The target is a PPPDE domain-containing protein from Saccharomycetales.

Target sequence: MEESYPVKLYIYDISKGLAKQLSPQLLGLTIDGVWHTSVVYKDVEIYYGNGVQQSVPGKTHHGIPLEVVDMGETNVPPEVVKEFLNEISEHYTPEKYDLFDHNCNHMSQQLCEFLVGKSIPNHISSLPQTVLQTPFGQMLRPMIEQSLRPTVTAETLQPANLI

Starting nanobody, numbered sequentially along its chain: QLQLVESGGGLVQAGGSLRLSCTASGFADLMGWFRQGPGKEREFVASIRYNLPQTYYADSVKGRFTISRDNAKNTLYLQMNSLKSEDTAVYYCAARKFFTPSDRYDFDYWGKGTRVTVSS

A model of the two together, with the target as the first chain:
């Protein structure tokens, strides 16, 4: 039986508008937000933060999604998705989280490629490189990471389980 | 330790058809076929992803070979039509448990192969 499951990408601005407001002064260019993403599959929101997390959709500490993207449908059943998440969990530990090099959006990208064969939107995945190409971005990187780390590694508020 | 077992090879006349099968002992996202002819290096033939219908073919087999899979049976198929003497080879089933786009030709698990001989 080829049961299909919709796959959604939830996009949050964890700066809550401050990146757009402050980036011209701090970086010399406007960025529209500091993006967190999660993948919603079979009524579970899956994301990387304090490890790989599974939550009731829309009930995470990231607030209300700024945008929800329809990534398409997958035939991958939940037991296989659970196996995939277990397999990659050593790669996405709390200790390995890095806002620029190894963050929630890297895991969302890998999960979307697995489920639907598609990349997450480029403006999300390219943002760290865009910031680091500016002289101020390189200088401010440690401060940006230190400022945002408590938010990105917070515990899941309403845990869920895929099976 | 994913295991792959091919079957369906044999002797066939040019212009004929054969269907190869490969049964996997468990899940694999990317499954495919390679072949090695006499005195040649192993070459890619076709591959297919679990989340259908993403298929890839070598130019030399496009239009003649069709790859398919039955996910419920963990079984991969290769329908080979309009066979030529150049298709004579040992055909190998290959798999990668979790596909990544940067590694679409990098397979981790291999079968022992099934021999296909195309005679004039």
């Amino acid at each position: 039986m080829e049961e299909s499951y919709p796959v959604k990408l939830y996009i949050y601005d964890i700066s809550k508008g401050l990146a757009k407001q402050l980036s011209p002064q701090l970086l010399g260019l406007t960025i529209d937000g500091v993006w967190h993403t999660s993948v919603v599959y079979k009524d579970v929101e899956i994301y990387y933060g304090n490890g790989v997390q599974q939550s009731v959709p829309g009930k995470t500490h990231h607030g209300i999604p700024l945008e929800v993207v329809d990534m398409g449908e997958t035939n991958v059943p939940p037991e296989v998705v659970k196996e995939f998440l277990n397999e990659i969990s050593e790669h996405y530990t709390p200790e390995k989280y890095d806002l620029f090099d190894h963050n929630c959006n890297h895991m969302s990208q890998q999960l979307c490629e697995f489920l639907v064969g598609k990349s997450i939107p480029n403006h999300i995945s390219s943002l760290p490189q865009t910031v680091l190409q500016t002289p101020f971005g390189q200088m401010l990187r440690p401060m940006i990471e230190q400022s945002l780390r408590p938010t990105v590694t917070a515990e899941t508020l309403q845990p869920a389980n895929l099976i | 330790q994913l295991q792959l077992v091919e079957s369906g090879g044999g002797l066939v006349q040019a212009g004929g058809s054969l269907r190869l099968s490969c049964t996997a002992s468990g899940f694999a996202d990317l499954m495919g076929w390679f072949r090695q002819g006499p005195g040649k290096e192993r070459e890619f033939v076709a591959s297919i992803r679990y989340n259908l219908p993403q298929t890839y073919y070598a130019d030399s087999v496009k239009g003649r070979f069709t790859i398919s899979r039955d996910n419920a049976k963990n079984t991969l198929y290769l329908q080979m039509n309009s066979l030529k003497s150049e298709d004579t080879a040992v055909y190998y089933c290959a798999a990668r448990k979790f596909f990544t786009p940067s590694d679409r030709y990098d397979f981790d698990y291999w079968g022992k192969g099934t021999r296909v001989t195309v005679s004039s």

None of these binders has been made or tested; all structures and binding effects are predictions.

Step 1, L52E/K97L, greatly weakens predicted affinity for the target. In the starting binder, Lys97 forms a salt bridge with target Glu83, while Leu52 has no lasting contact. The variant cannot be placed reliably on the target. Leucine cannot pair with a carboxylate, a plausible cause, though the new glutamate may contribute.

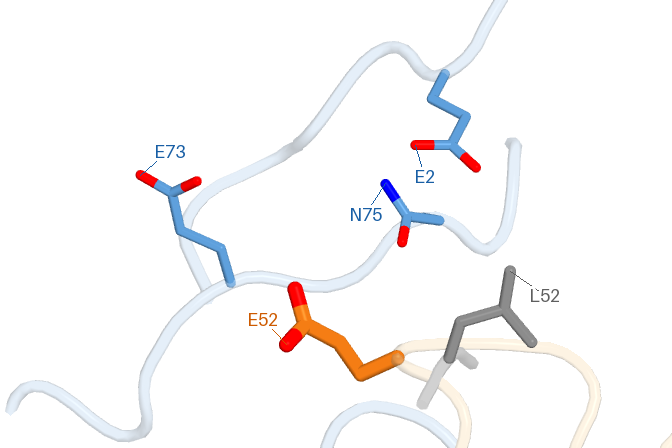
L52E overlaid on the earlier pose, with the old side chain gray, the new one orange, and target Glu2, Glu73 and Asn75 blue. Here and below, any dashes link polar atoms that lie close in one sampled model; the text goes by what most predictions agree on, which may be fewer bonds.

In step 2, adding N51S/K97Y to the starting binder should make binding much weaker. Binder Asn51 hydrogen-bonds to the backbone of target Asn75 and Leu115, and tyrosine removes the charge that pairs with target Glu83. No dependable pose emerges, and the two effects cannot be separated.

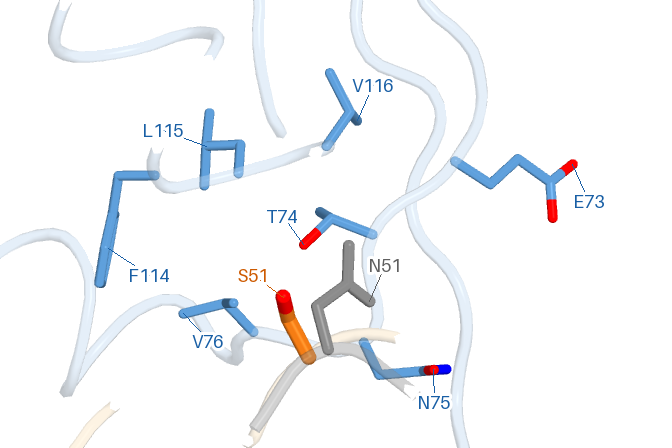
N51S overlaid on the earlier pose, near target Asn75 and Leu115.

For step 3, D29I/Q54W, the prediction is weakened binding relative to the running best, still the start. Binder Asp29 rests against target Phe114, and binder Gln54 grazes target Val116 and Gly117. Larger hydrophobic side chains may fit poorly here, but the variant's placement is too uncertain to tell.

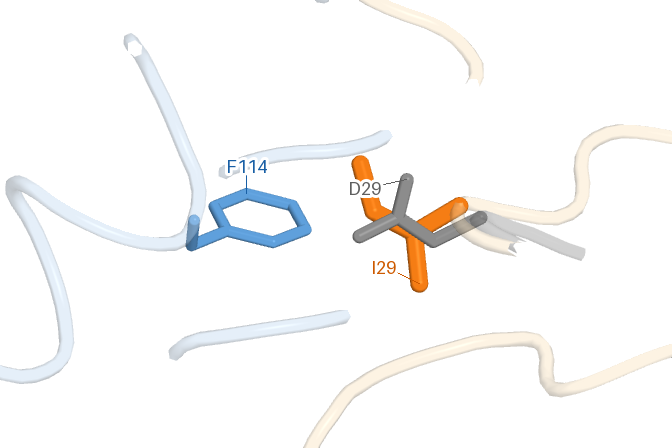
D29I beside target Phe114.

In step 4, Y50W/Q54W is predicted to render the binder far less potent. Binder Tyr50 lies against Val76 and Pro77 in a target loop. The variant finds no convincing pose, perhaps because tryptophan is too bulky at one or both positions.

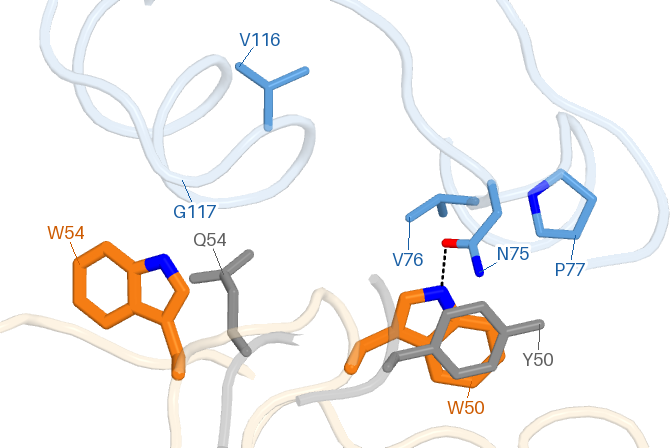
Y50W/Q54W with target Val76, Pro77, Val116 and Gly117.

Step 5, R49N/Q54H, likely makes the nanobody a much looser binder. Its Arg49 donates a hydrogen bond to the backbone of target Glu113, which the shorter asparagine may not reach. There is no reliable model of the new contacts, and the start remains the running best.

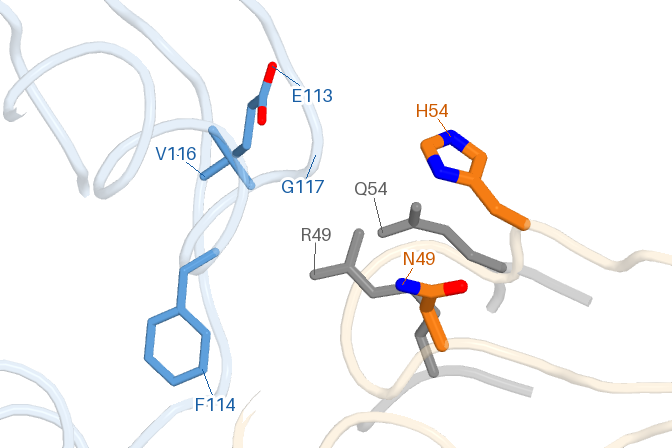
R49N/Q54H with target Glu113, Phe114, Val116 and Gly117.

Step 6, R96K, improves predicted affinity. The replacement keeps the positive charge, and neither side chain touches the target consistently, so the contacts do not explain the gain. This variant becomes the running best.

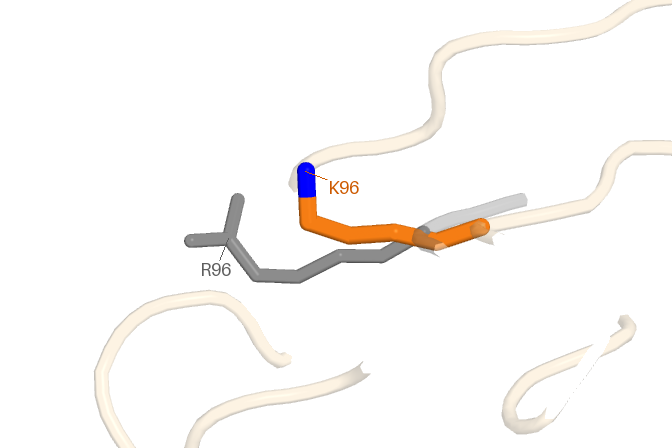
R96K, with no target residue close enough to draw.

In step 7, adding D103E should make binding weaker. Neither acidic residue holds a target contact, yet binder Tyr50 loses its packing against target Asn75, and binder Phe98 against target Glu83 and Phe114. The extra methylene may act indirectly, by altering the binder's loop. Asp103 stays.

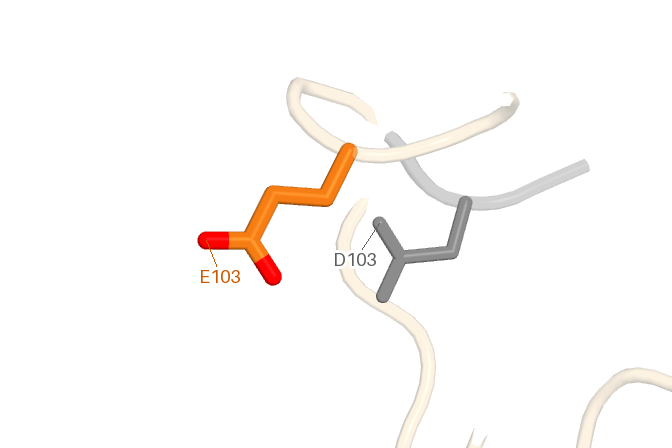
D103E, with no target residue within drawing range.

For step 8, N51A/Y105E, computed binding improves on the running best. Binder Asn51 at this point hydrogen-bonds to target Thr74 and the backbone of Asn75, Phe114 and Leu115. Alanine trades those bonds for nonpolar contact with target Val116, and binder Phe27 gains contact with target Val76. Position 105 has no stable contact before or after, though either replacement could be responsible. Both are carried forward.

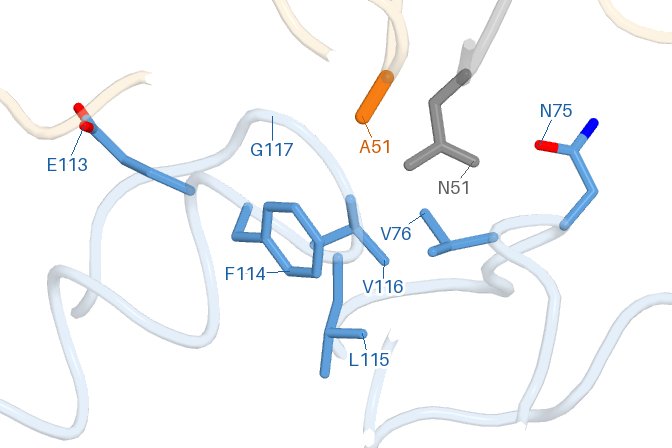
N51A among target Asn75, Phe114, Leu115 and Val116.

In step 9, F27R/R49F is expected to render the binder far less potent. Binder Phe27 sits against hydrophobic Val76, Val80 and Phe114 of the target, whereas binder Arg49 now only brushes target Glu113 and Phe114. Putting a charge into that nonpolar patch is probably costly, though no trustworthy pose confirms it. Neither replacement is kept.

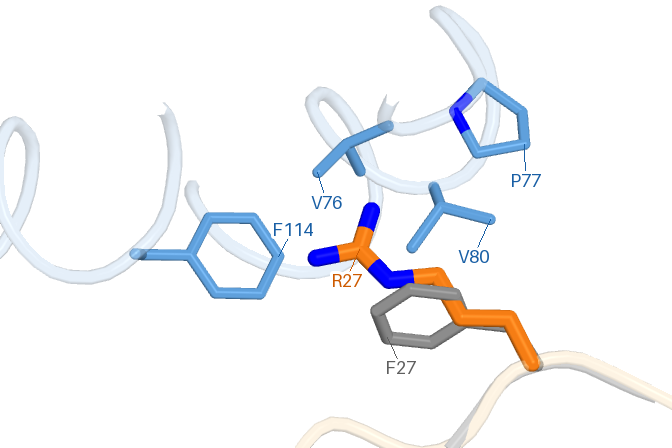
F27R overlaid on the earlier pose, with target Val76, Pro77, Val80 and Phe114.

Step 10, Y50R/K97H, likely gives a much looser binder than the running best. Binder Tyr50 lies against target Asn75 and Val76 and hydrogen-bonds to the Asn75 backbone. Arginine lacks its ring, and mostly neutral histidine is presumably a poor partner for target Glu83. The variant has no well-defined pose and is dropped.

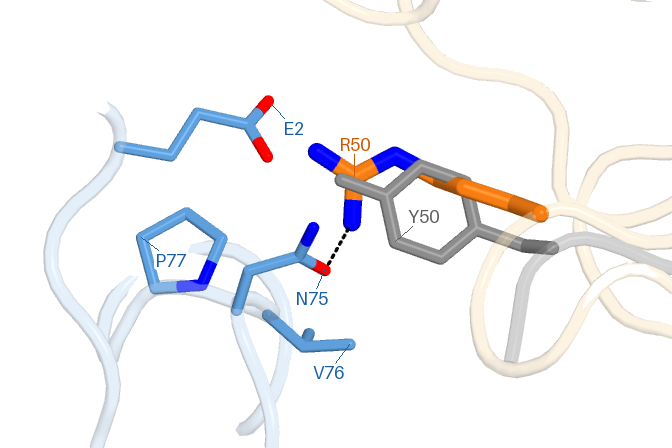
Y50R with target Glu2, Asn75, Val76 and Pro77.

Step 11, L52G/P101S, greatly improves predicted affinity. Binder Leu52 by now presses against target Val116, Gly117 and Lys118, whereas glycine only skims the first two. Position 101 makes no persistent contact in either form. Added backbone freedom may let the binder's loops settle better, but the contacts alone do not explain the result. Both replacements join the running best.

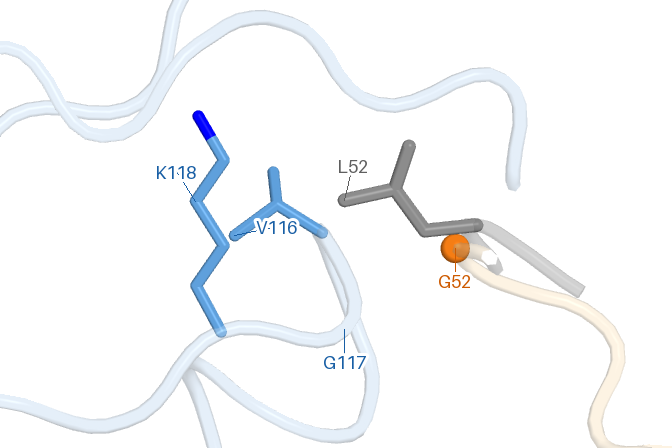
L52G beside target Val116, Gly117 and Lys118.

In step 12, adding D29G/F98Y should make binding much weaker. Binder Phe98 nestles among the target's helical residues Val80, Glu83, Phe84, Glu87 and Phe114, where an added hydroxyl may be hard to bury. Glycine at 29 also removes a side chain that touches target Phe114. The new contacts cannot be modelled reliably, and the running best stands.

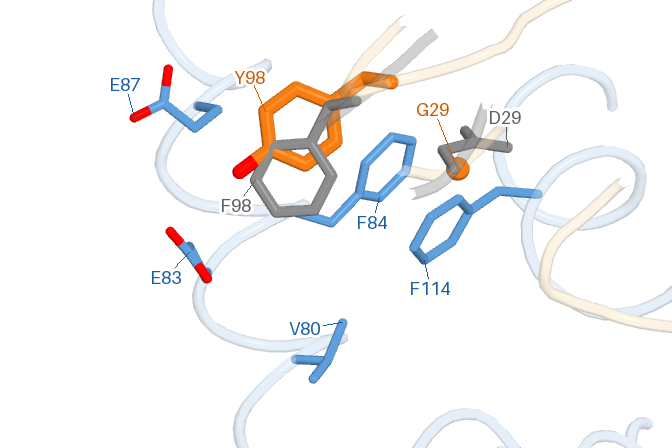
D29G/F98Y with target Val80, Glu83, Phe84, Glu87 and Phe114.

For step 13, F27Y/G52Y, predicted binding falls far below the running best. Binder Phe27 covers target Val76, Pro77, Val80 and Phe114, whose side chains offer a hydroxyl no good partner. Tyrosine at 52 may also crowd target Val116 and Gly117. Without a settled pose both explanations are tentative, and neither replacement is retained.

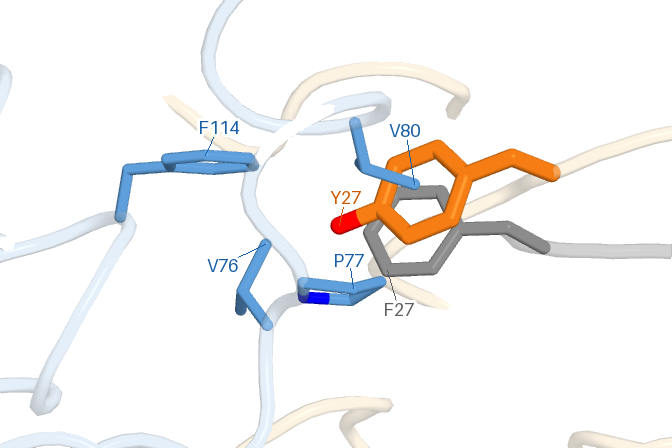
F27Y with target Val76, Pro77, Val80 and Phe114.

In step 14, Y50L/A51Y renders the modelled binder far less potent. The pose shifts: Leu50 loses the tyrosine's hold on target Asn75 and Val76, while position 51 moves from target Val116 to Asn75, Val76, Pro77 and Val80. Binder Arg49 gains a hydrogen bond to the backbone of target Phe114, but binder Phe27 loses target Val76, Val80 and Phe114. The new ring appears to displace Phe27, and the variant is set aside.

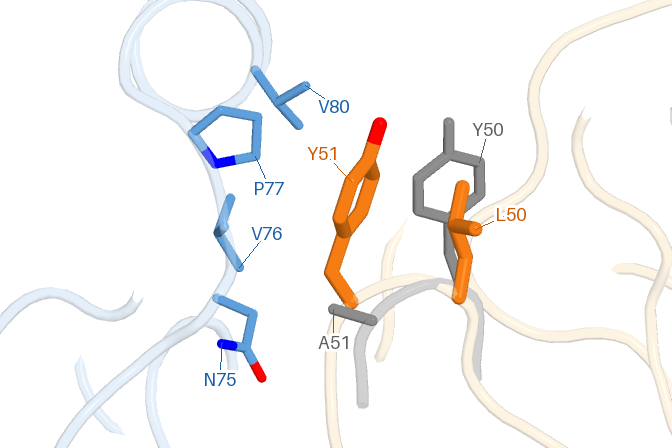
Y50L/A51Y with the old binder overlaid on the new pose, near target Asn75, Val76, Pro77 and Val80.

Step 15, A51Q/G52Y, likely makes a much looser binder. The binder's small Ala51 and Gly52 both lie by target Val116, and enlarging them together leaves no credible pose. Crowding is a reasonable inference, and the running best is unchanged.

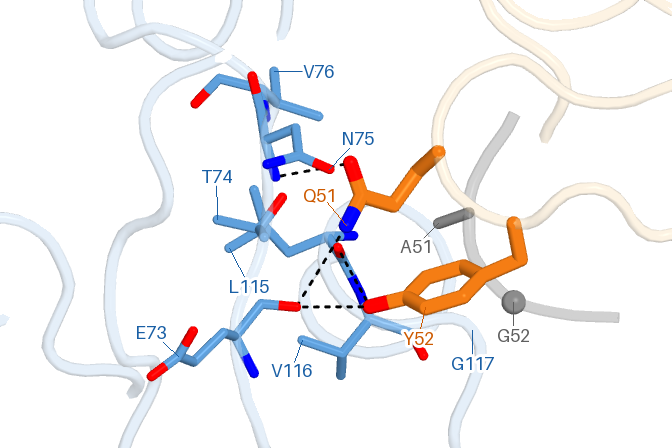
A51Q/G52Y near target Asn75, Leu115, Val116 and Gly117.

The best design overall comes from step 11. It carries N51A/L52G/R96K/P101S/Y105E and is predicted to bind far better than the start.

Final sequence: QLQLVESGGGLVQAGGSLRLSCTASGFADLMGWFRQGPGKEREFVASIRYAGPQTYYADSVKGRFTISRDNAKNTLYLQMNSLKSEDTAVYYCAAKKFFTSSDREDFDYWGKGTRVTVSS

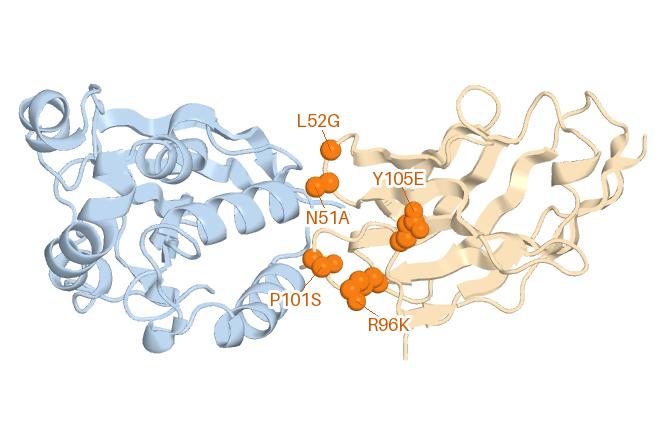
The final complex, with the target pale blue, the binder pale orange, and side chains that differ from the start as orange spheres.

Against this target, the predictions favor an aromatic core flanked by positive charges. Binder Phe27 covers target Val76, Pro77, Val80 and Phe114, binder Phe98 fits against the helical surface around target Phe84, and binder Tyr50 holds the target loop at Asn75 and Val76. Binder Lys97 and Arg49 form salt bridges with target Glu83 and Glu113, respectively, while binder Asp29 and Gln54 touch target Phe114 and Gly117.

The predictions also favor small residues at binder positions 51 and 52, near target Val116. Away from direct contact, they prefer lysine at 96 and aspartate at 103; Ser101 and Glu105 accompany gains but are never tried alone. They disfavor variants that add charge or a hydroxyl to the phenylalanine positions, replace Tyr50, remove the charge at 49 or 97, or add bulk at 51, 52 or 54. These cautions all come from paired replacements, so each position's share remains uncertain.